Fitting a helical minibinder to ribosomal protein uL22

How does a small helical protein grip a surface crowded with arginine and lysine? Opposite charges are an obvious answer, but water competes for exposed salt bridges, and this site also presents aromatic rings and strand backbone. The target is large ribosomal subunit protein uL22 from Mycoplasma capricolum subsp. capricolum, and the binder has 65 residues.

Target sequence: MEAKAKLSMIRISPRKMRLVADTIRNKAVSVAVATLKNLNKDAAEPILKLLNSAVANAVNNNGMEADKLYVKTIFVNEGPTLKRFRPRAHGRAYEIFKRTSHVVIVVSDEK

Starting binder: SSEAEEILQELETVLENLKQAKADGDEEAIAEIEENYEELKDEMEGYDHPGWEELKARIEYVMNQ

The two are predicted to dock like this:
Amino acid sequence: MEAKAKLSMIRISPRKMRLVADTIRNKAVSVAVATLKNLNKDAAEPILKLLNSAVANAVNNNGMEADKLYVKTIFVNEGPTLKRFRPRAHGRAYEIFKRTSHVVIVVSDEK
Amino acid sequence: SSEAEEILQELETVLENLKQAKADGDEEAIAEIEENYEELKDEMEGYDHPGWEELKARIEYVMNQ
């Protein structure tokens, strides 16, 4: 059995998200939680929250046992790049680019 | 990769914006553009794109003026 959760348009770049996502792929949920709690990376908190949501879906919706779960799949897609305009002298403006990510986690009790 | 080419195009815009902000002496714009440069640079360095090193050198030359 599987359960999933997803996160859309997180204001963290895909590269930064993928670096953290890679640390928990194929790990038992207990190991993944410990890994994320000990990372000093901005992406760790939203991925931990997303992992907890996937686990809650597994337990509450599918009756799965939390201590048997592992991270079967985690992937990061590029979200839209947000453009922020800042006013500048002489009626000109400059652009600031803010990249976003979409993240999907799937937990499973079957290897 | 298309992600690398997109980031490279964004960094080309950063270079032009930085040149203009420096020419105007707009210290607030310079600071914000340089902060955004560092974010995009971190993303870009995850790729092996042949145009990056030259563009990086151009941007950082302007930053140091």
């Amino acid at each position: 059995m599987e359960a999933k959760a997803k996160l859309s348009m997180i204001r963290i770049s895909p590269r930064k998200m993928r670096l953290v996502a890679d640390t928990i792929r194929n790990k038992a949920v207990s190991v993944a939680v410990a890994t994320l709690k000990n990372l000093n990376k901005d992406a760790a908190e939203p991925i931990l929250k997303l992992l907890n949501s996937a686990v809650a879906n597994a337990v509450n919706n599918n009756g799965m046992e939390a201590d048997k779960l592992y991270v079967k799949t985690i992937f990061v897609n590029e979200g839209p790049t947000l453009k922020r305009f800042r006013p500048r002298a002489h009626g000109r403006a400059y652009e600031i680019f803010k990249r976003t990510s979409h993240v999907v986690i799937v937990v499973s009790d079957e290897k | 990769s298309s992600e690398a080419e997109e980031i490279l195009q964004e960094l080309e815009t950063v270079l032009e914006n930085l040149k203009q902000a420096k020419a105007d002496g707009d210290e607030e714009a310079i600071a914000e553009i340089e902060e955004n440069y560092e974010e995009l640079k971190d993303e870009m360095e995850g790729y092996d794109h042949p145009g990056w090193e030259e563009l990086k050198a151009r941007i950082e030359y302007v930053m140091n003026q």

All structures and binding effects described here come from a predictive model, and none was measured in a laboratory. Each mutant is made from the running best and compared with it, beginning with the starting binder.

1. E6S/T13R changes the binder's first helix, where Glu6 lies near the like-charged target Glu78 and Thr13 rests against target Phe97. Predicted affinity increases, and both edits are carried forward. Arg13 keeps the ring contact and adds a salt bridge to target Glu95, while Ser6 only grazes target Arg99. The new charge pair, reduced repulsion or both could be responsible.

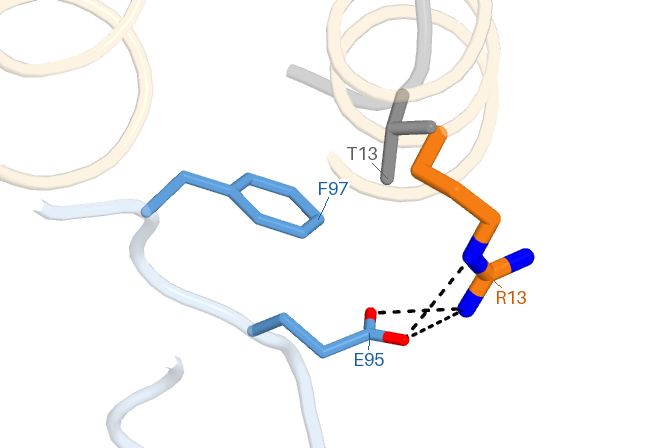
T13R is shown with the old side chain in gray, the new one in orange, and target Glu95 and Phe97 in blue. Each close-up shows one of several predicted models, with close polar atoms joined by dashes; the text counts only contacts that most of the models share.

2. N36D alters the second helix, where Asn36 lies against target Ile96 and Phe97 and hydrogen bonds to the Phe97 backbone. The mutant is far less likely to bind, by the model, and no reliable pose emerges. Aspartate is similar in size but lacks the amide's hydrogen bond donor, so a precisely placed neutral amide probably matters here.

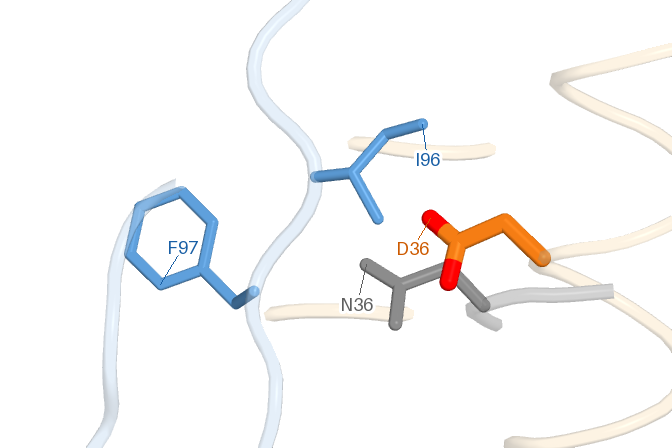
N36D is shown beside target Ile96 and Phe97.

3. Q20S/D26L replaces Gln20, which meets target Arg88 and Arg92 from the first helix, and Asp26, a loop residue that brushes Arg88. Predicted affinity is much lower. The binder's placement becomes uncertain, and the cost of shortening one side chain cannot be separated from that of removing an acid near arginine.

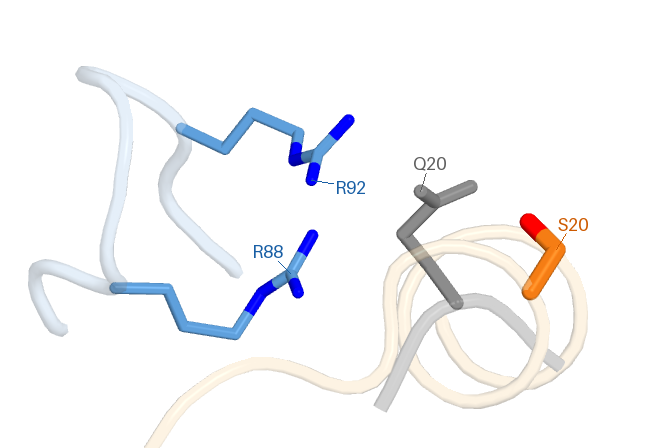
Q20S is shown with target Arg88 and Arg92, with the mutant overlaid on the earlier design's pose.

4. D42S removes a second-helix carboxylate that pairs with target Arg15. The edit is predicted to be tolerated, with no clear gain, so the running best keeps Asp42. Ser42 hydrogen bonds to the same arginine, suggesting that a neutral polar contact can stand in for the salt bridge.

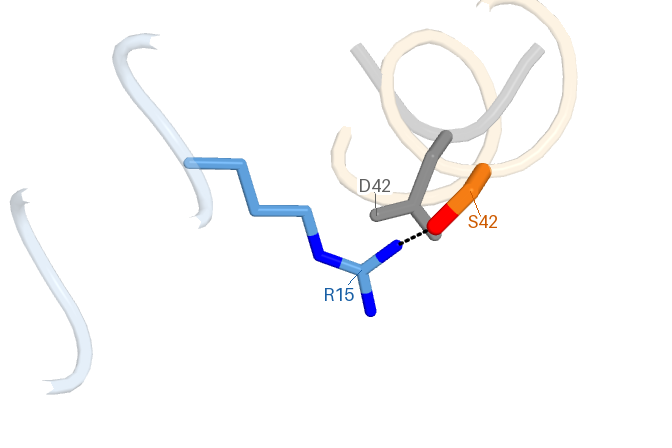
D42S is shown next to target Arg15.

5. Q20L changes only the binder glutamine that lies against target Arg88 and Arg92. Predicted affinity is about the same, and Gln20 stays. Leucine still touches Arg88, so the amide and its contact with Arg92 appear dispensable.

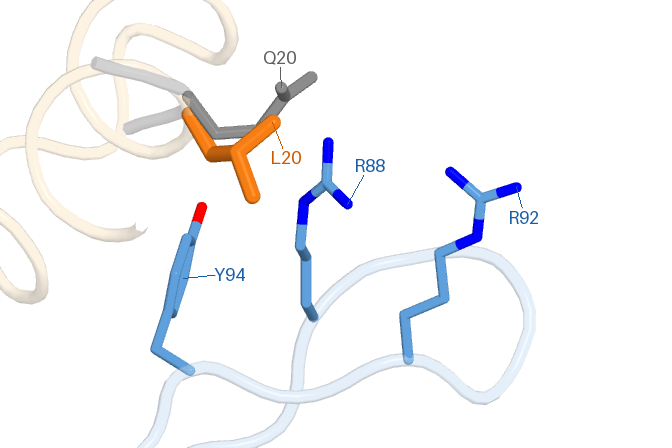
Q20L is shown among target Arg88, Arg92 and Tyr94.

6. N17K replaces a first-helix asparagine that touches target Tyr94 and hydrogen bonds to target Glu95. The edit is computed to be strongly unfavorable, leaving no dependable pose. Although lysine could in principle pair with Glu95, it may be too long for the space, or be repelled by the binder's own Arg13 one turn away.

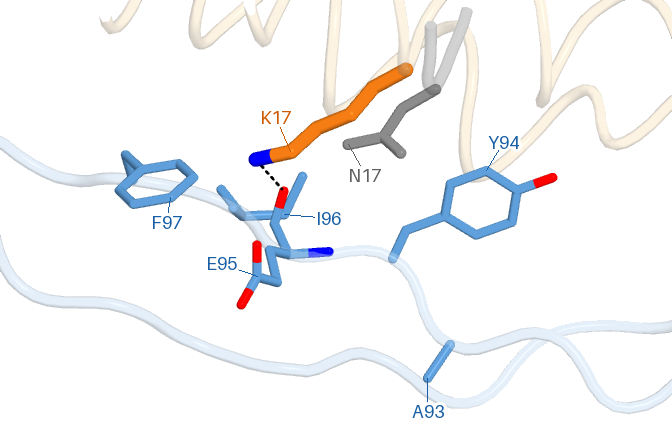
N17K is shown along the target strand from Ala93 to Phe97.

7. E3K/Y47F reverses the charge of first-helix Glu3, which sits against target Glu78, and removes the hydroxyl of loop residue Tyr47, which has no consistent target contact. Predicted affinity decreases sharply. The model settles on no convincing complex, and the earlier contacts do not explain the loss, since lysine might be expected to suit a neighboring acid.

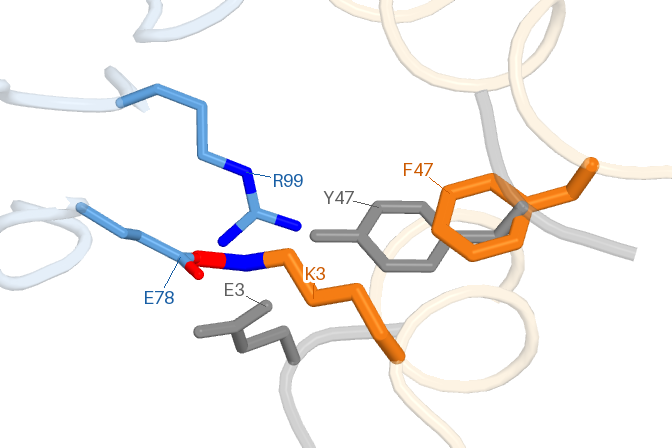
E3K/Y47F is shown with target Glu78 and Arg99.

8. E39D/L40F edits the second helix, where Glu39 forms a salt bridge with target Lys98 and Leu40 nestles against target Phe97 and Arg99. The pair is predicted to be severely damaging, and the bound arrangement is unresolved. The shorter acid may fall short of the lysine, or the larger ring may crowd the interface.

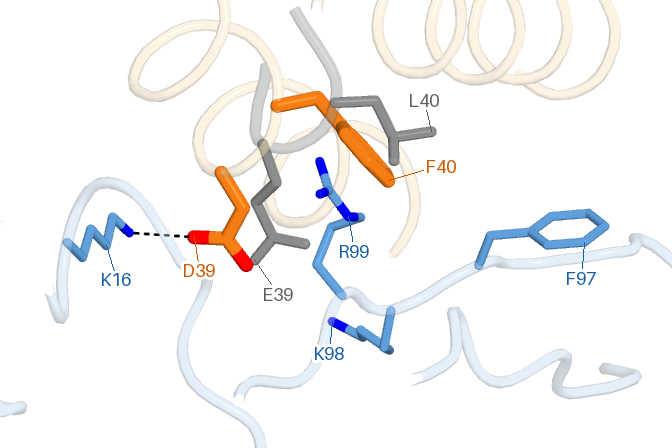
E39D/L40F is shown with target Lys16, Phe97, Lys98 and Arg99.

9. A21F puts a large ring in place of a first-helix alanine that only skims target Arg88. By the model, this mutant is much less likely to bind. There is no trustworthy pose to inspect, but phenylalanine may need more room than the target or the binder's own helices allow.

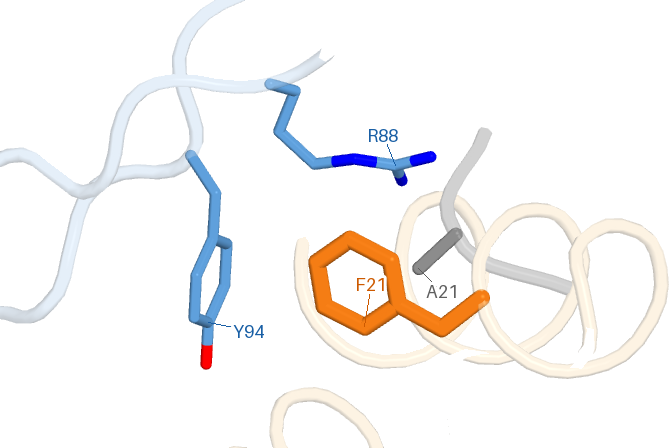
A21F is shown near target Arg88 and Tyr94.

10. I33E introduces an acid where the second helix's Ile33 leans on target Tyr94. Predicted affinity is far lower, with no well-defined complex. Even on a basic target, a carboxylate is probably a poor substitute for nonpolar surface beside an aromatic ring.

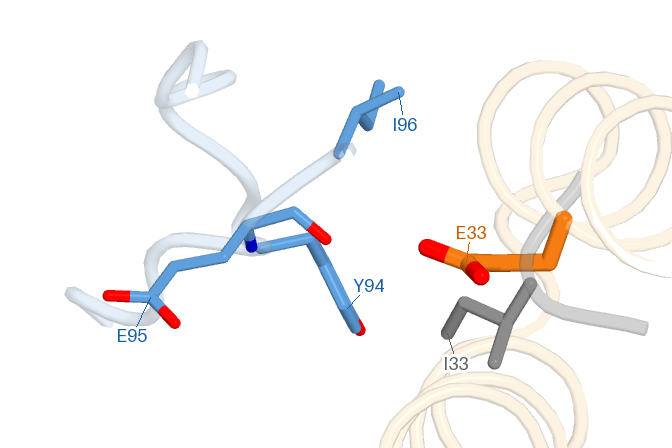
I33E is shown with target Tyr94, Glu95 and Ile96.

11. E10G removes a first-helix side chain that touches target Thr81 and Phe97, hydrogen bonds to that threonine and pairs with target Arg99. Predicted affinity decreases. Gly10 hardly reaches Phe97, and binder Glu43 takes over the salt bridge to Arg99. Lost packing and glycine's tendency to loosen helices are both plausible causes.

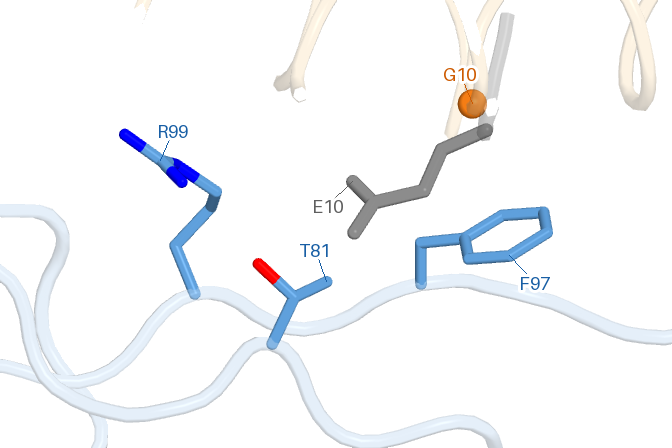
E10G is shown with target Thr81, Phe97 and Arg99.

12. N36L/D42W replaces the binder amide that bonds to the backbone of target Phe97, along with the acid that pairs with target Arg15. The combination is computed to be highly unfavorable and yields no credible pose. Leucine cannot supply that hydrogen bond, which fits the reading of N36D, although the bulky tryptophan may also contribute.

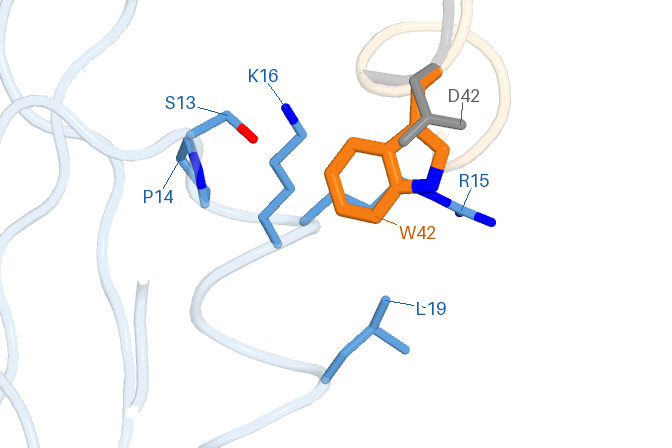
D42W is shown near target Ser13, Pro14, Arg15 and Lys16, with the mutant overlaid on the earlier design's pose.

13. R13F exchanges the binder arginine that pairs with target Glu95 and lies on target Phe97 for an aromatic residue. The mutant is less likely to bind, by the model. Phe13 touches both partners but forms no salt bridge. Binder Asn36 and Leu40 also lose their packing against Phe97, as does binder Glu32 against target Arg86, so the ring may disturb the wider fit.

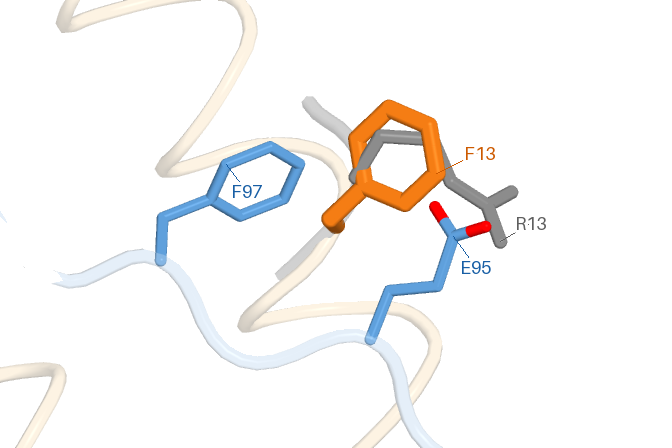
R13F is shown beside target Glu95 and Phe97.

14. I7T/E39L changes first-helix Ile7, which rests on target Arg99, and second-helix Glu39, the partner of target Lys98. Predicted affinity decreases steeply, and the binder cannot be placed with confidence. Either reduced nonpolar contact or the missing salt bridge could account for this.

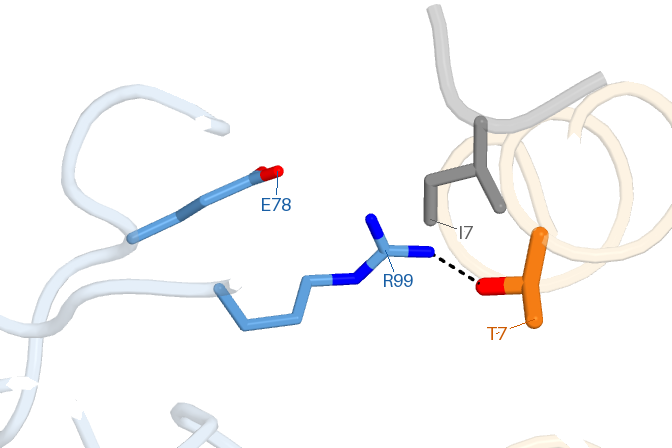
I7T is shown with target Glu78 and Arg99.

15. E10L revisits the binder glutamate that contacts target Thr81, Phe97 and Arg99. The edit is predicted to be advantageous and joins the running best. Leu10 lies against Thr81 and Phe97, while binder Glu43 pairs with Arg99 and gives up its hydrogen bonds to target Ser13 and the Arg15 backbone. Binder Asn17 also loses its packing against target Tyr94. Taken with E10G, this suggests that position 10 benefits more from helix-friendly, nonpolar bulk than from charge.

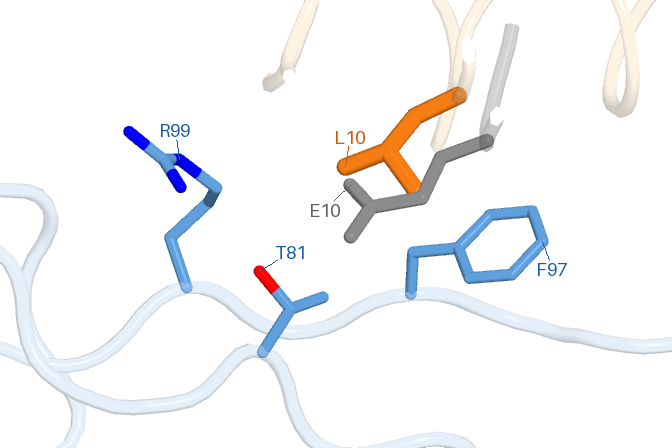
E10L is shown with target Thr81, Phe97 and Arg99.

16. R13F/N36Q replaces the binder arginine spanning target Glu95 and Phe97, and lengthens the amide that meets target Ile96 and Phe97. Predicted affinity is much lower. Phe13 retains only Phe97, and Gln36 only Ile96, with the backbone hydrogen bond gone. Binder Val14 and Leu40 also come away from Phe97. R13F alone costs less in the earlier background, suggesting that glutamine's extra length adds to the harm.

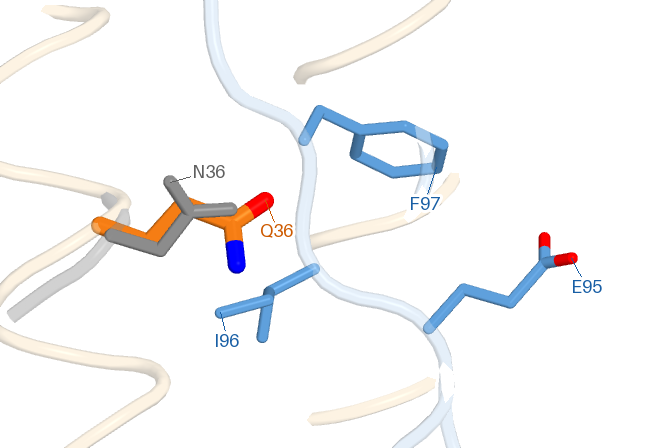
N36Q is shown with target Glu95, Ile96 and Phe97.

17. D24W places an indole on the first helix where Asp24 forms a salt bridge with target Arg92. The edit is computed to be favorable and is kept. Trp24 lies against target Arg92 and Ala93, and binder Asn17 regains its contact with target Tyr94. A broad ring covering the arginine may offer more than an exposed charge pair does.

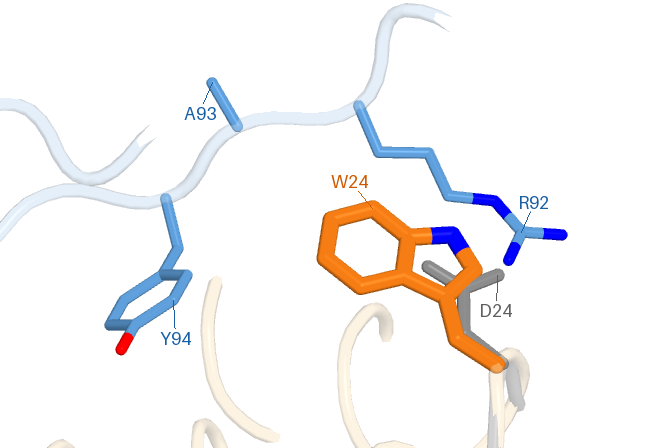
D24W is shown with target Arg92, Ala93 and Tyr94.

The best design overall carries E6S/E10L/T13R/D24W. Its predicted affinity is far higher than that of the starting binder, and its interface is modelled with confidence.

Final binder: SSEAESILQLLERVLENLKQAKAWGDEEAIAEIEENYEELKDEMEGYDHPGWEELKARIEYVMNQ

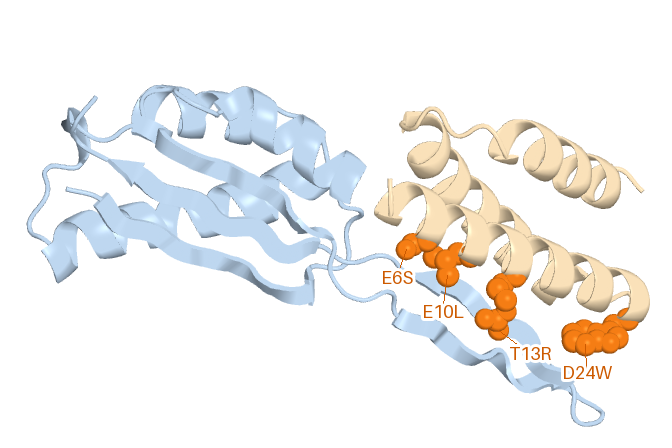
The final complex is shown with the target in pale blue, the binder in pale orange, and the side chains that differ from the start as orange spheres.

The predictions favor a binder whose helices cover the target stretch from Tyr94 to Arg99. Binder Leu10, Val14 and Leu40 supply nonpolar surface around target Phe97, while binder Ala29 and Ile33 meet target Tyr94 and binder Ile7 meets target Arg99. Asparagine is preferred at binder position 36, where it reaches the target backbone, and is favored over lysine at 17. Arginine at 13 combines contact with target Phe97 and a salt bridge to target Glu95, and tryptophan at 24 extends the interface over target Arg92 and Ala93.

Around this center, binder acids pair with the target's basic residues: Glu3 with Arg18, Asp26 and Glu28 with Arg88, Glu32 with Arg86, Glu39 with Lys98, and Glu43 with Arg99. Target Arg15 accepts either aspartate or serine at binder position 42, and position 20 tolerates leucine. The predictions disfavor glycine at 10, phenylalanine at 13 or 21, and an acid at 33 or 36. Changes at 3, 7, 26, 39, 40 and 47 fare poorly but are tried only in pairs, so their individual requirements remain uncertain.